# Shaping a minibinder against a bacterial HIT family protein

The site on this bacterial HIT family protein poses a problem of mixed chemistry. Much of it is made of loops, where nonpolar side chains lie among charged residues and exposed backbone groups. A binder must cover the greasy parts without leaving polar ones buried and unpaired. All structures and binding effects described here come from calculation, not experiment.

Target sequence: MQRDQSCVFCQIVAGDTPCFKIFEDADNLGFLDIFPNTEGFSVIVPKEHHRSDFSLAPEATVTSLVKAARQLAAKIAAAYEDVDRCAVVMEGMMIDHLHAKVIPLHRTAGEEPSPDEKHTARGDEYFEAYPGYITTKIMSRMADQDHLAAVAGKINAAGD

Starting minibinder, 91 residues: LGELVSVKRFVFKDPLDAVYAIMYLLAAYVSAKNKDVDFEEVLDKVERIDEIGSFVLRAKNEERGRAYVIEVSKKDGGIEVVYREYELEEN

In silico complex, binder last:
Amino acid sequence: MQRDQSCVFCQIVAGDTPCFKIFEDADNLGFLDIFPNTEGFSVIVPKEHHRSDFSLAPEATVTSLVKAARQLAAKIAAAYEDVDRCAVVMEGMMIDHLHAKVIPLHRTAGEEPSPDEKHTARGDEYFEAYPGYITTKIMSRMADQDHLAAVAGKINAAGD
Amino acid sequence: LGELVSVKRFVFKDPLDAVYAIMYLLAAYVSAKNKDVDFEEVLDKVERIDEIGSFVLRAKNEERGRAYVIEVSKKDGGIEVVYREYELEEN
Repeated sequence: MQRDQSCVFCQIVAGDTPCFKIFEDADNLGFLDIFPNTEGFSVIVPKEHHRSDFSLAPEATVTSLVKAARQLAAKIAAAYEDVDRCAVVMEGMMIDHLHAKVIPLHRTAGEEPSPDEKHTARGDEYFEAYPGYITTKIMSRMADQDHLAAVAGKINAAGD
Repeated sequence: LGELVSVKRFVFKDPLDAVYAIMYLLAAYVSAKNKDVDFEEVLDKVERIDEIGSFVLRAKNEERGRAYVIEVSKKDGGIEVVYREYELEEN
């Protein structure tokens, strides 16, 4: 099993660094994030060390991880009556060990759902550079069509 | 400090791995009521480890009867974290 002694997630998988474990199968380990921005914010990782760019990780490893993340998401949603579902994110810019973040969406289900009104509002920030976080807010204005055609051309030319 | 119970030593290439390792150790073993450790402060010191050379974090968990000393230092090959757990002395 491939491990990296300098990787904190590898050390957690090995049991050398403790964690708050909430899921384990043969190939994956899930545990709570200790700097959560919402209760139940969690991380699930393959036990083997792979770099965090999921597009470069072995297909079987990514498939196994996504299946485990799906199970963890269901488990978390079952634990909280106010959580309709979890978001799953594979961004990977902080710790360079392949992982998915599993993030409960509180106050989206139950007797009196009360998500922040802003969750449906459109945003007005366009990021030319990665700002350290991701949002799914869409802009209120449609992009320029000639620019969209150019972007699509650029990406299609690289995708061979 | 009382008897040494445990020693763990880690070497990290990336400052964020070191910060997360320190914070997971503290979260698991140190009382939640111990508010002396600040993530931003730890991150700042780790990022500046080349300047300061080393620093020490001290914490305790009175319910477990334990004291913790985490020494963080710049070494060849990266950032060394040495975690020591001691019994608290009765005085």

Each design carries one mutation and is compared with the baseline, the best design up to that point.

## The first strand

The first design carries F10I. In the starting binder, Phe10 lies on the first strand, against target Gln11 and Asp16. Predicted binding is essentially unchanged, and the baseline stands. Isoleucine reaches only Gln11, but binder Lys8 now meets Asp16, perhaps making up the difference.

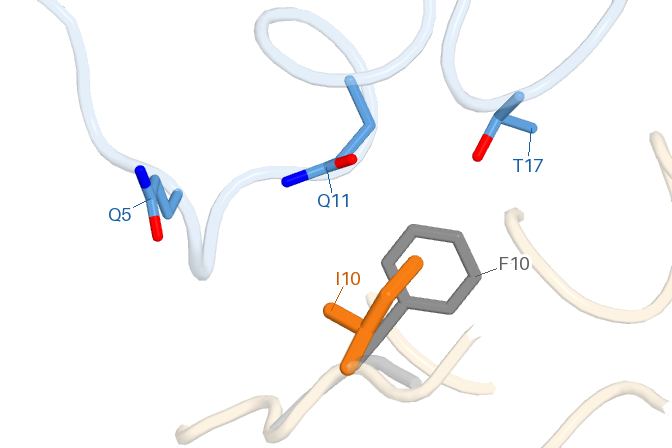
F10I superposed near target Gln5, Gln11 and Thr17, with the old side chain gray, the new one orange and target residues blue. In every panel, a dashed line is a polar contact in that particular model; only those that persist from model to model count as bonds in the text.

F10Y adds a hydroxyl to the same ring beside target Gln11 and Asp16. The calculation has no clear preference, so phenylalanine stays. Tyrosine keeps the Gln11 contact and hydrogen-bonds to the Asp16 backbone, while binder Lys35, Asp38 and Phe39 gain contacts elsewhere. An added hydrogen bond may do little more than replace one to water.

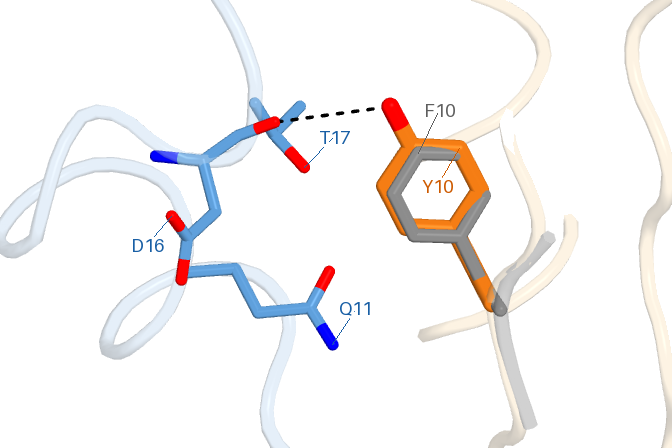
F10Y superposed beside target Gln11, Asp16 and Thr17.

## The first helix and its surroundings

Binder Asp17, on the first helix, rests against target Val8 and hydrogen-bonds to its backbone. The mutation D17V is predicted to weaken binding greatly. No reliable pose emerges, but valine has neither the charge nor the oxygens that probably suit aspartate to this stretch of backbone.

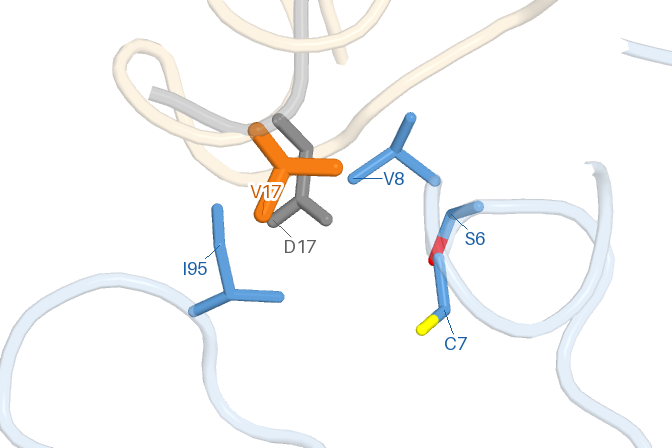
D17V overlaid near target Ser6, Cys7, Val8 and Ile95.

Y24E replaces a helix tyrosine that nestles among target Ile12, Cys19, Phe31 and Ile34 and hydrogen-bonds to the Leu32 backbone. The calculation disfavors it. Its placement is uncertain, though trading a ring for a charge in this nonpolar pocket would be expected to cost both packing and hydration.

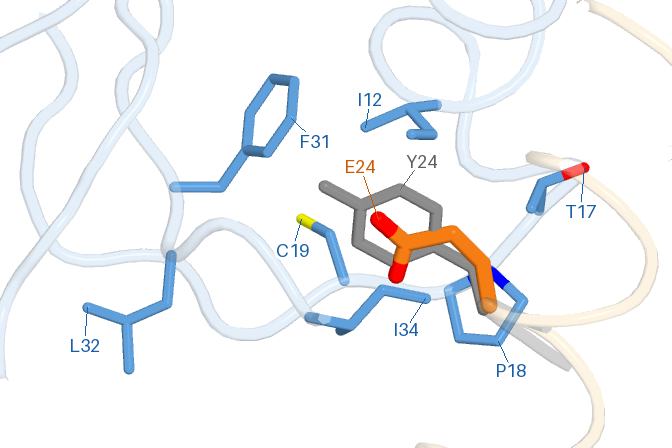
Y24E overlaid among target Ile12, Cys19, Phe31, Leu32 and Ile34.

Back on the strand, F10V shrinks the residue that touches target Gln11 and Asp16. The predicted effect is neutral, and the baseline is kept. Valine holds on to Gln11 and binder Lys8 again reaches Asp16, although binder Phe12 loses Gln11. The ring at position 10 appears dispensable.

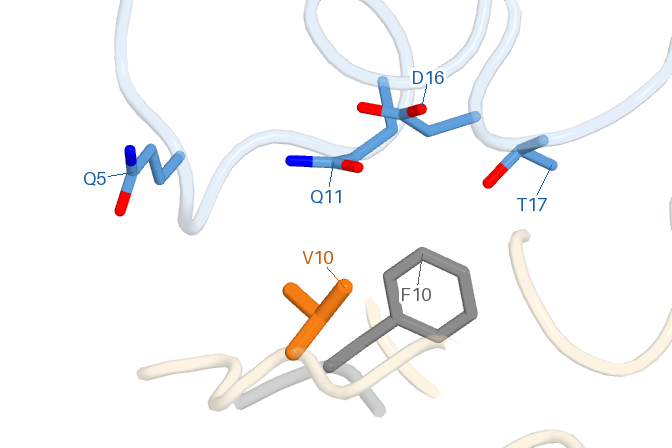
F10V beside target Gln5, Gln11, Asp16 and Thr17.

Binder Met23 extends from the helix to target Phe35, and M23V shortens it. Weaker binding is predicted. The model cannot place this variant with confidence; valine may be too short to reach the ring, and its β-branch is less suited to a helix.

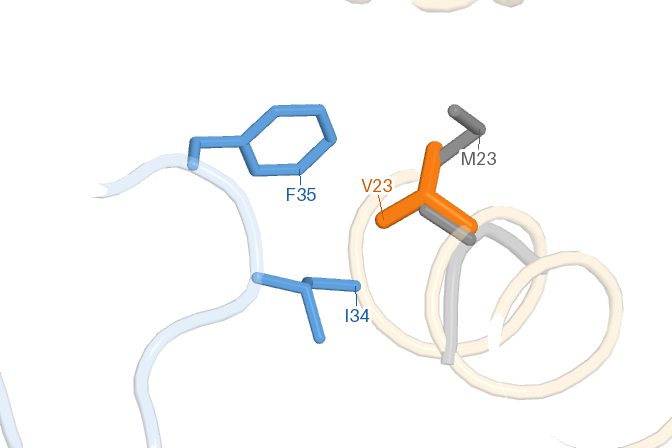
M23V overlaid near target Ile34 and Phe35.

D17E lengthens the acid that bonds to the backbone of target Val8 by one methylene. This design is disfavored by the calculation and has no dependable pose. Because the charge is preserved, the likely problem is geometry: the longer chain may carry the carboxylate past its partner.

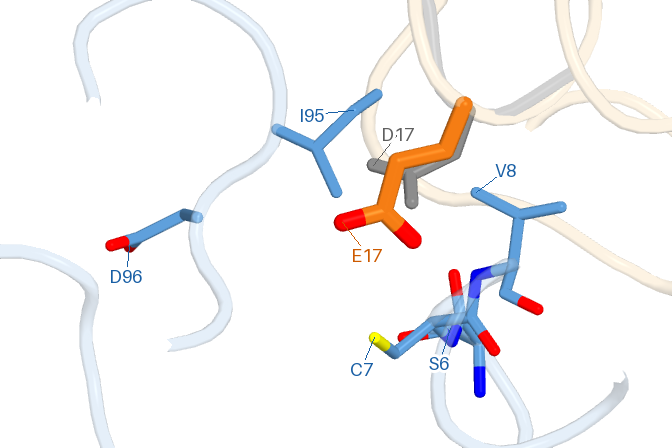
D17E overlaid near target Ser6, Cys7, Val8, Ile95 and Asp96.

A27Y puts a large ring where a helix alanine touches target Phe20 and Ile34. The mutation is predicted to weaken binding. The resulting pose is too uncertain to read, but a site that a methyl group already reaches may have no room for tyrosine.

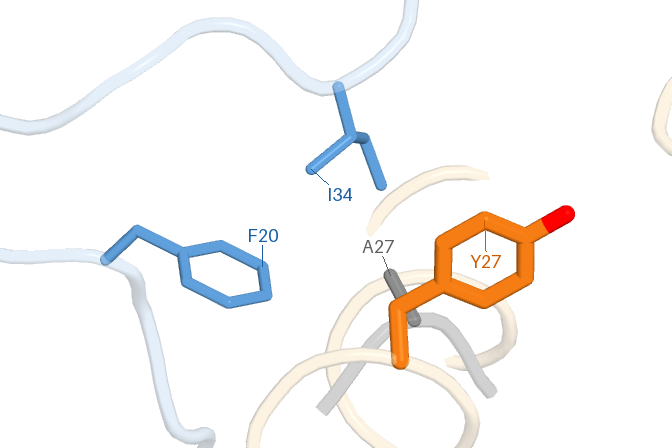
A27Y beside target Phe20 and Ile34.

A28W enlarges the neighboring alanine, which touches only target Pro18. Binding is predicted to strengthen, and this design becomes the baseline. The indole spreads across target Pro18, Cys19 and Phe20, probably covering nonpolar surface that alanine left open. Binder Ala27 gives up Phe20, while binder Phe39 gains target Met94.

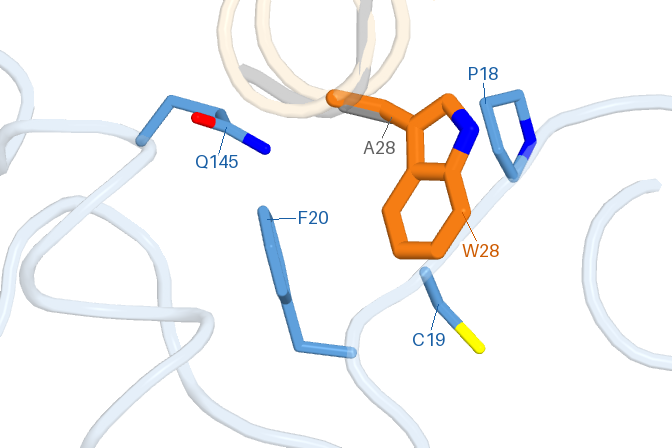
A28W superposed against target Pro18, Cys19, Phe20 and Gln145.

W28H exchanges that indole, lying over target Pro18, Cys19 and Phe20, for an imidazole. The calculation disfavors the exchange, so tryptophan remains. Histidine keeps Pro18 and Phe20 but misses Cys19, and binder Phe39 loses target Met94. A smaller, more polar ring seems to cover this patch less well.

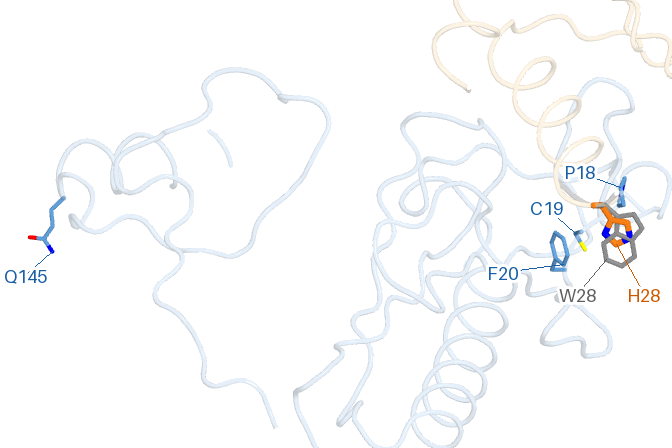
W28H against target Pro18, Cys19, Phe20 and Gln145.

In the baseline, binder Leu26 leans from the helix onto target Met142. Replacing it with its isomer, L26I, is predicted to weaken binding sharply. Isoleucine still touches Met142, so the contacts do not explain the loss. Branching close to the backbone may disturb the helix or its packing within the binder.

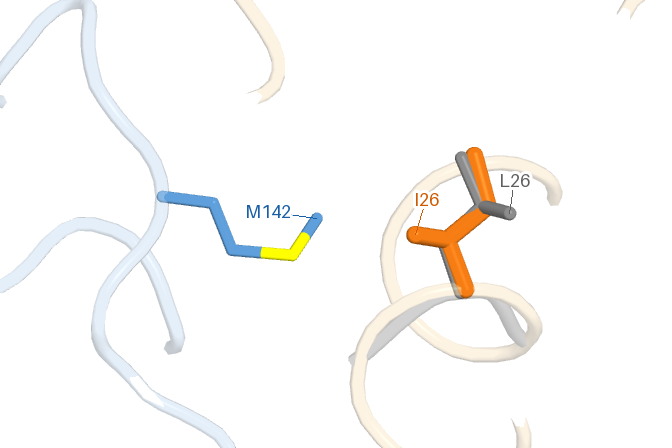
L26I beside target Met142.

F12M removes a strand ring that lies against target Ser6, Val8 and Gln11. The design is strongly disfavored by the calculation. With no trustworthy pose to inspect, one can only infer that flexible methionine is a poor substitute for a broad, rigid face.

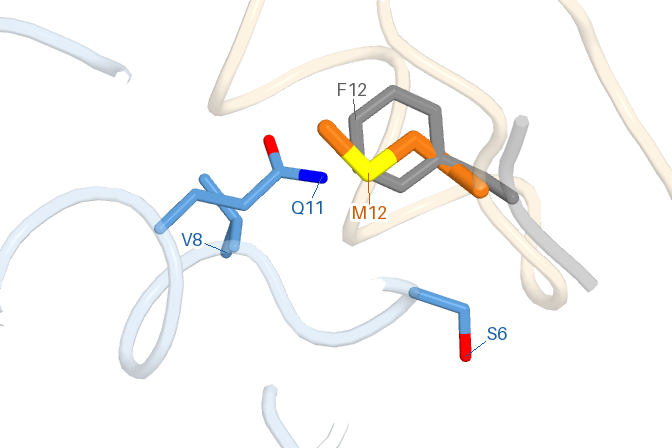
F12M near target Ser6, Val8 and Gln11.

## The connecting loop and the strand–helix face

Binder Lys35, in the loop after the first helix, only grazes target Arg141 and Met142. K35V is predicted to strengthen binding and joins A28W in the baseline. Valine makes no persistent target contact, so any explanation is indirect. Removing a positive charge near Arg141 may ease repulsion, or valine may restrict the loop's motion.

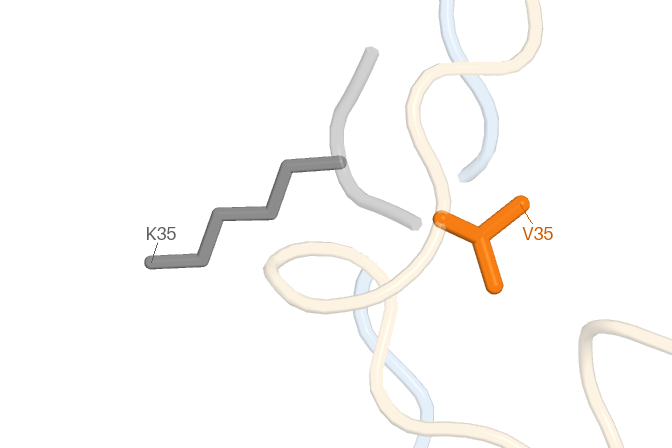
K35V superposed, with no target residue near enough to be drawn.

F10L places leucine at the strand position touching target Gln11 and Asp16. The calculation barely distinguishes it from the baseline, which is retained. As with isoleucine and valine, the Gln11 contact survives and binder Lys8 meets Asp16, suggesting a forgiving edge of the interface.

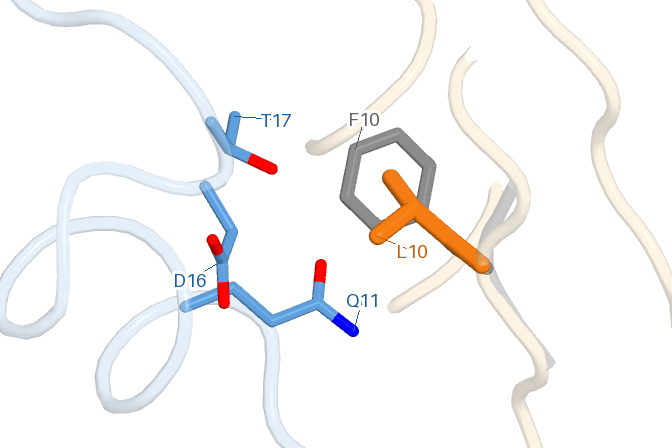
F10L beside target Gln11, Asp16 and Thr17.

D17S substitutes a hydroxyl for the carboxylate bonded to the backbone of target Val8. Predicted binding falls steeply. Yet serine keeps both the hydrogen bond and the packing against Val8, although binder Ala21 loses touch with that residue. Taken with valine and glutamate, this suggests that the site needs aspartate's charge and short reach together.

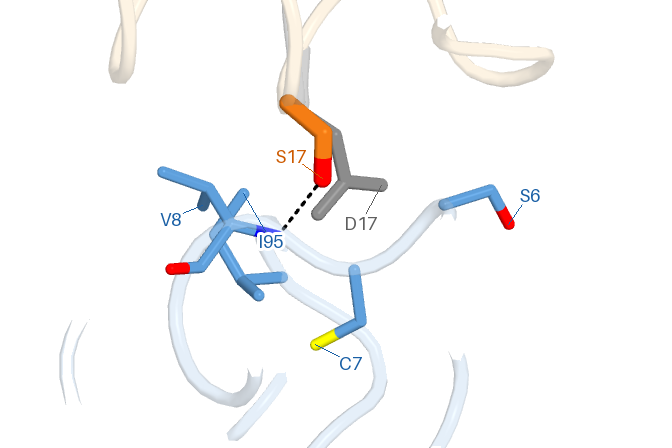
D17S near target Ser6, Cys7, Val8 and Ile95.

Binder Ala27 now sits against target Ile34 and Met142, and A27D introduces an acid there. The calculation heavily disfavors it. Aspartate retains only Ile34, binder Met23 loses Met142, and binder Ser31 and Ala32 lose their hydrogen bonds to target Asp144. Like tyrosine, aspartate may crowd the site, with the added cost of a charge among nonpolar groups.

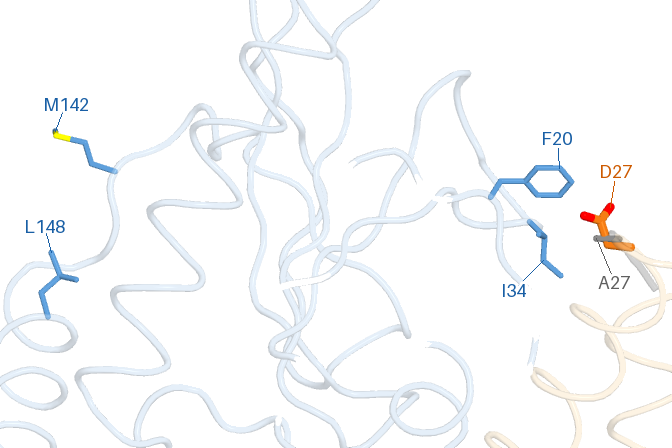
A27D among target Phe20, Ile34, Met142 and Leu148.

D38T neutralizes a loop aspartate that rests on target Ser140. It is predicted to strengthen binding and is carried forward. Threonine touches both Ser140 and Arg141, and the binder loop's contacts rearrange. Ser31 trades its hydrogen bond to target Asp144 for one to the Gln145 backbone, while Lys33 bonds to Asp144 through its own backbone and forms a salt bridge with target Asp146. Binder Ala27 loses Met142, and binder Trp28 loses a backbone hydrogen bond to Gln145. The gain may reflect a better seating of the whole loop.

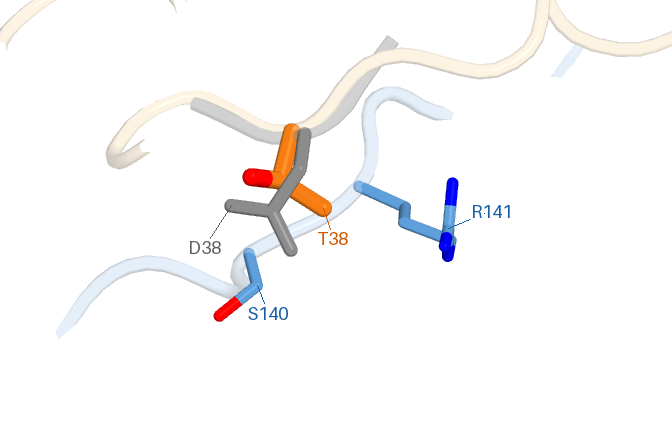
D38T beside target Ser140 and Arg141.

## The assembled interface

The best design is A28W/K35V/D38T. The calculation favors it by a wide margin over the start and models its interface with confidence.

Its sequence: LGELVSVKRFVFKDPLDAVYAIMYLLAWYVSAKNVDVTFEEVLDKVERIDEIGSFVLRAKNEERGRAYVIEVSKKDGGIEVVYREYELEEN

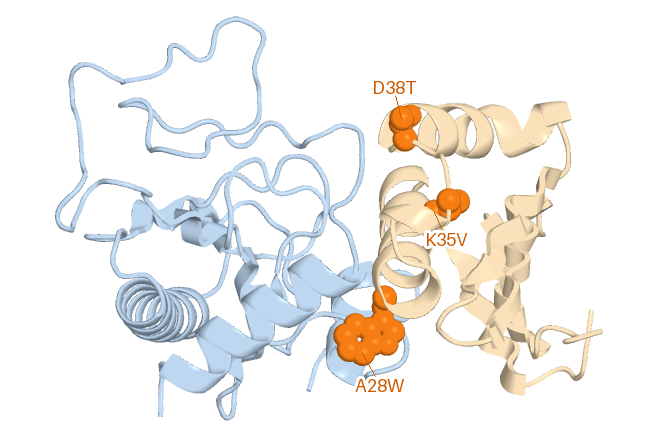
The final complex, with the target pale blue, the binder pale orange and the side chains from A28W/K35V/D38T as orange spheres.

The predictions favor a helix that brings large nonpolar side chains to the target's hydrophobic patches. Binder Tyr24 fills the pocket around target Ile12 and Phe31 while bonding to the Leu32 backbone, and binder Trp28 covers target Pro18, Cys19 and Phe20. Binder Met23 and Leu26 reach target Phe35 and Met142, respectively, and position 27 does best as a small, uncharged alanine. Binder Tyr20 and Phe39 also meet target Phe35 and Met94, though neither was varied.

Around target Val8, the calculation prefers aspartate at binder position 17 and an aromatic ring at 12, whereas position 10 accepts aliphatic and aromatic residues alike. Opposite target Ser140 through Asp146, it favors neutral residues at binder positions 35 and 38, in a loop whose Lys33 and Asp36 pair with target Asp146 and Arg141.

The changes predicted to be costly are acids at binder positions 24 and 27, bulk at 27, β-branched residues at 23 and 26, loss of the large rings at 12 and 28, and even close substitutes for Asp17.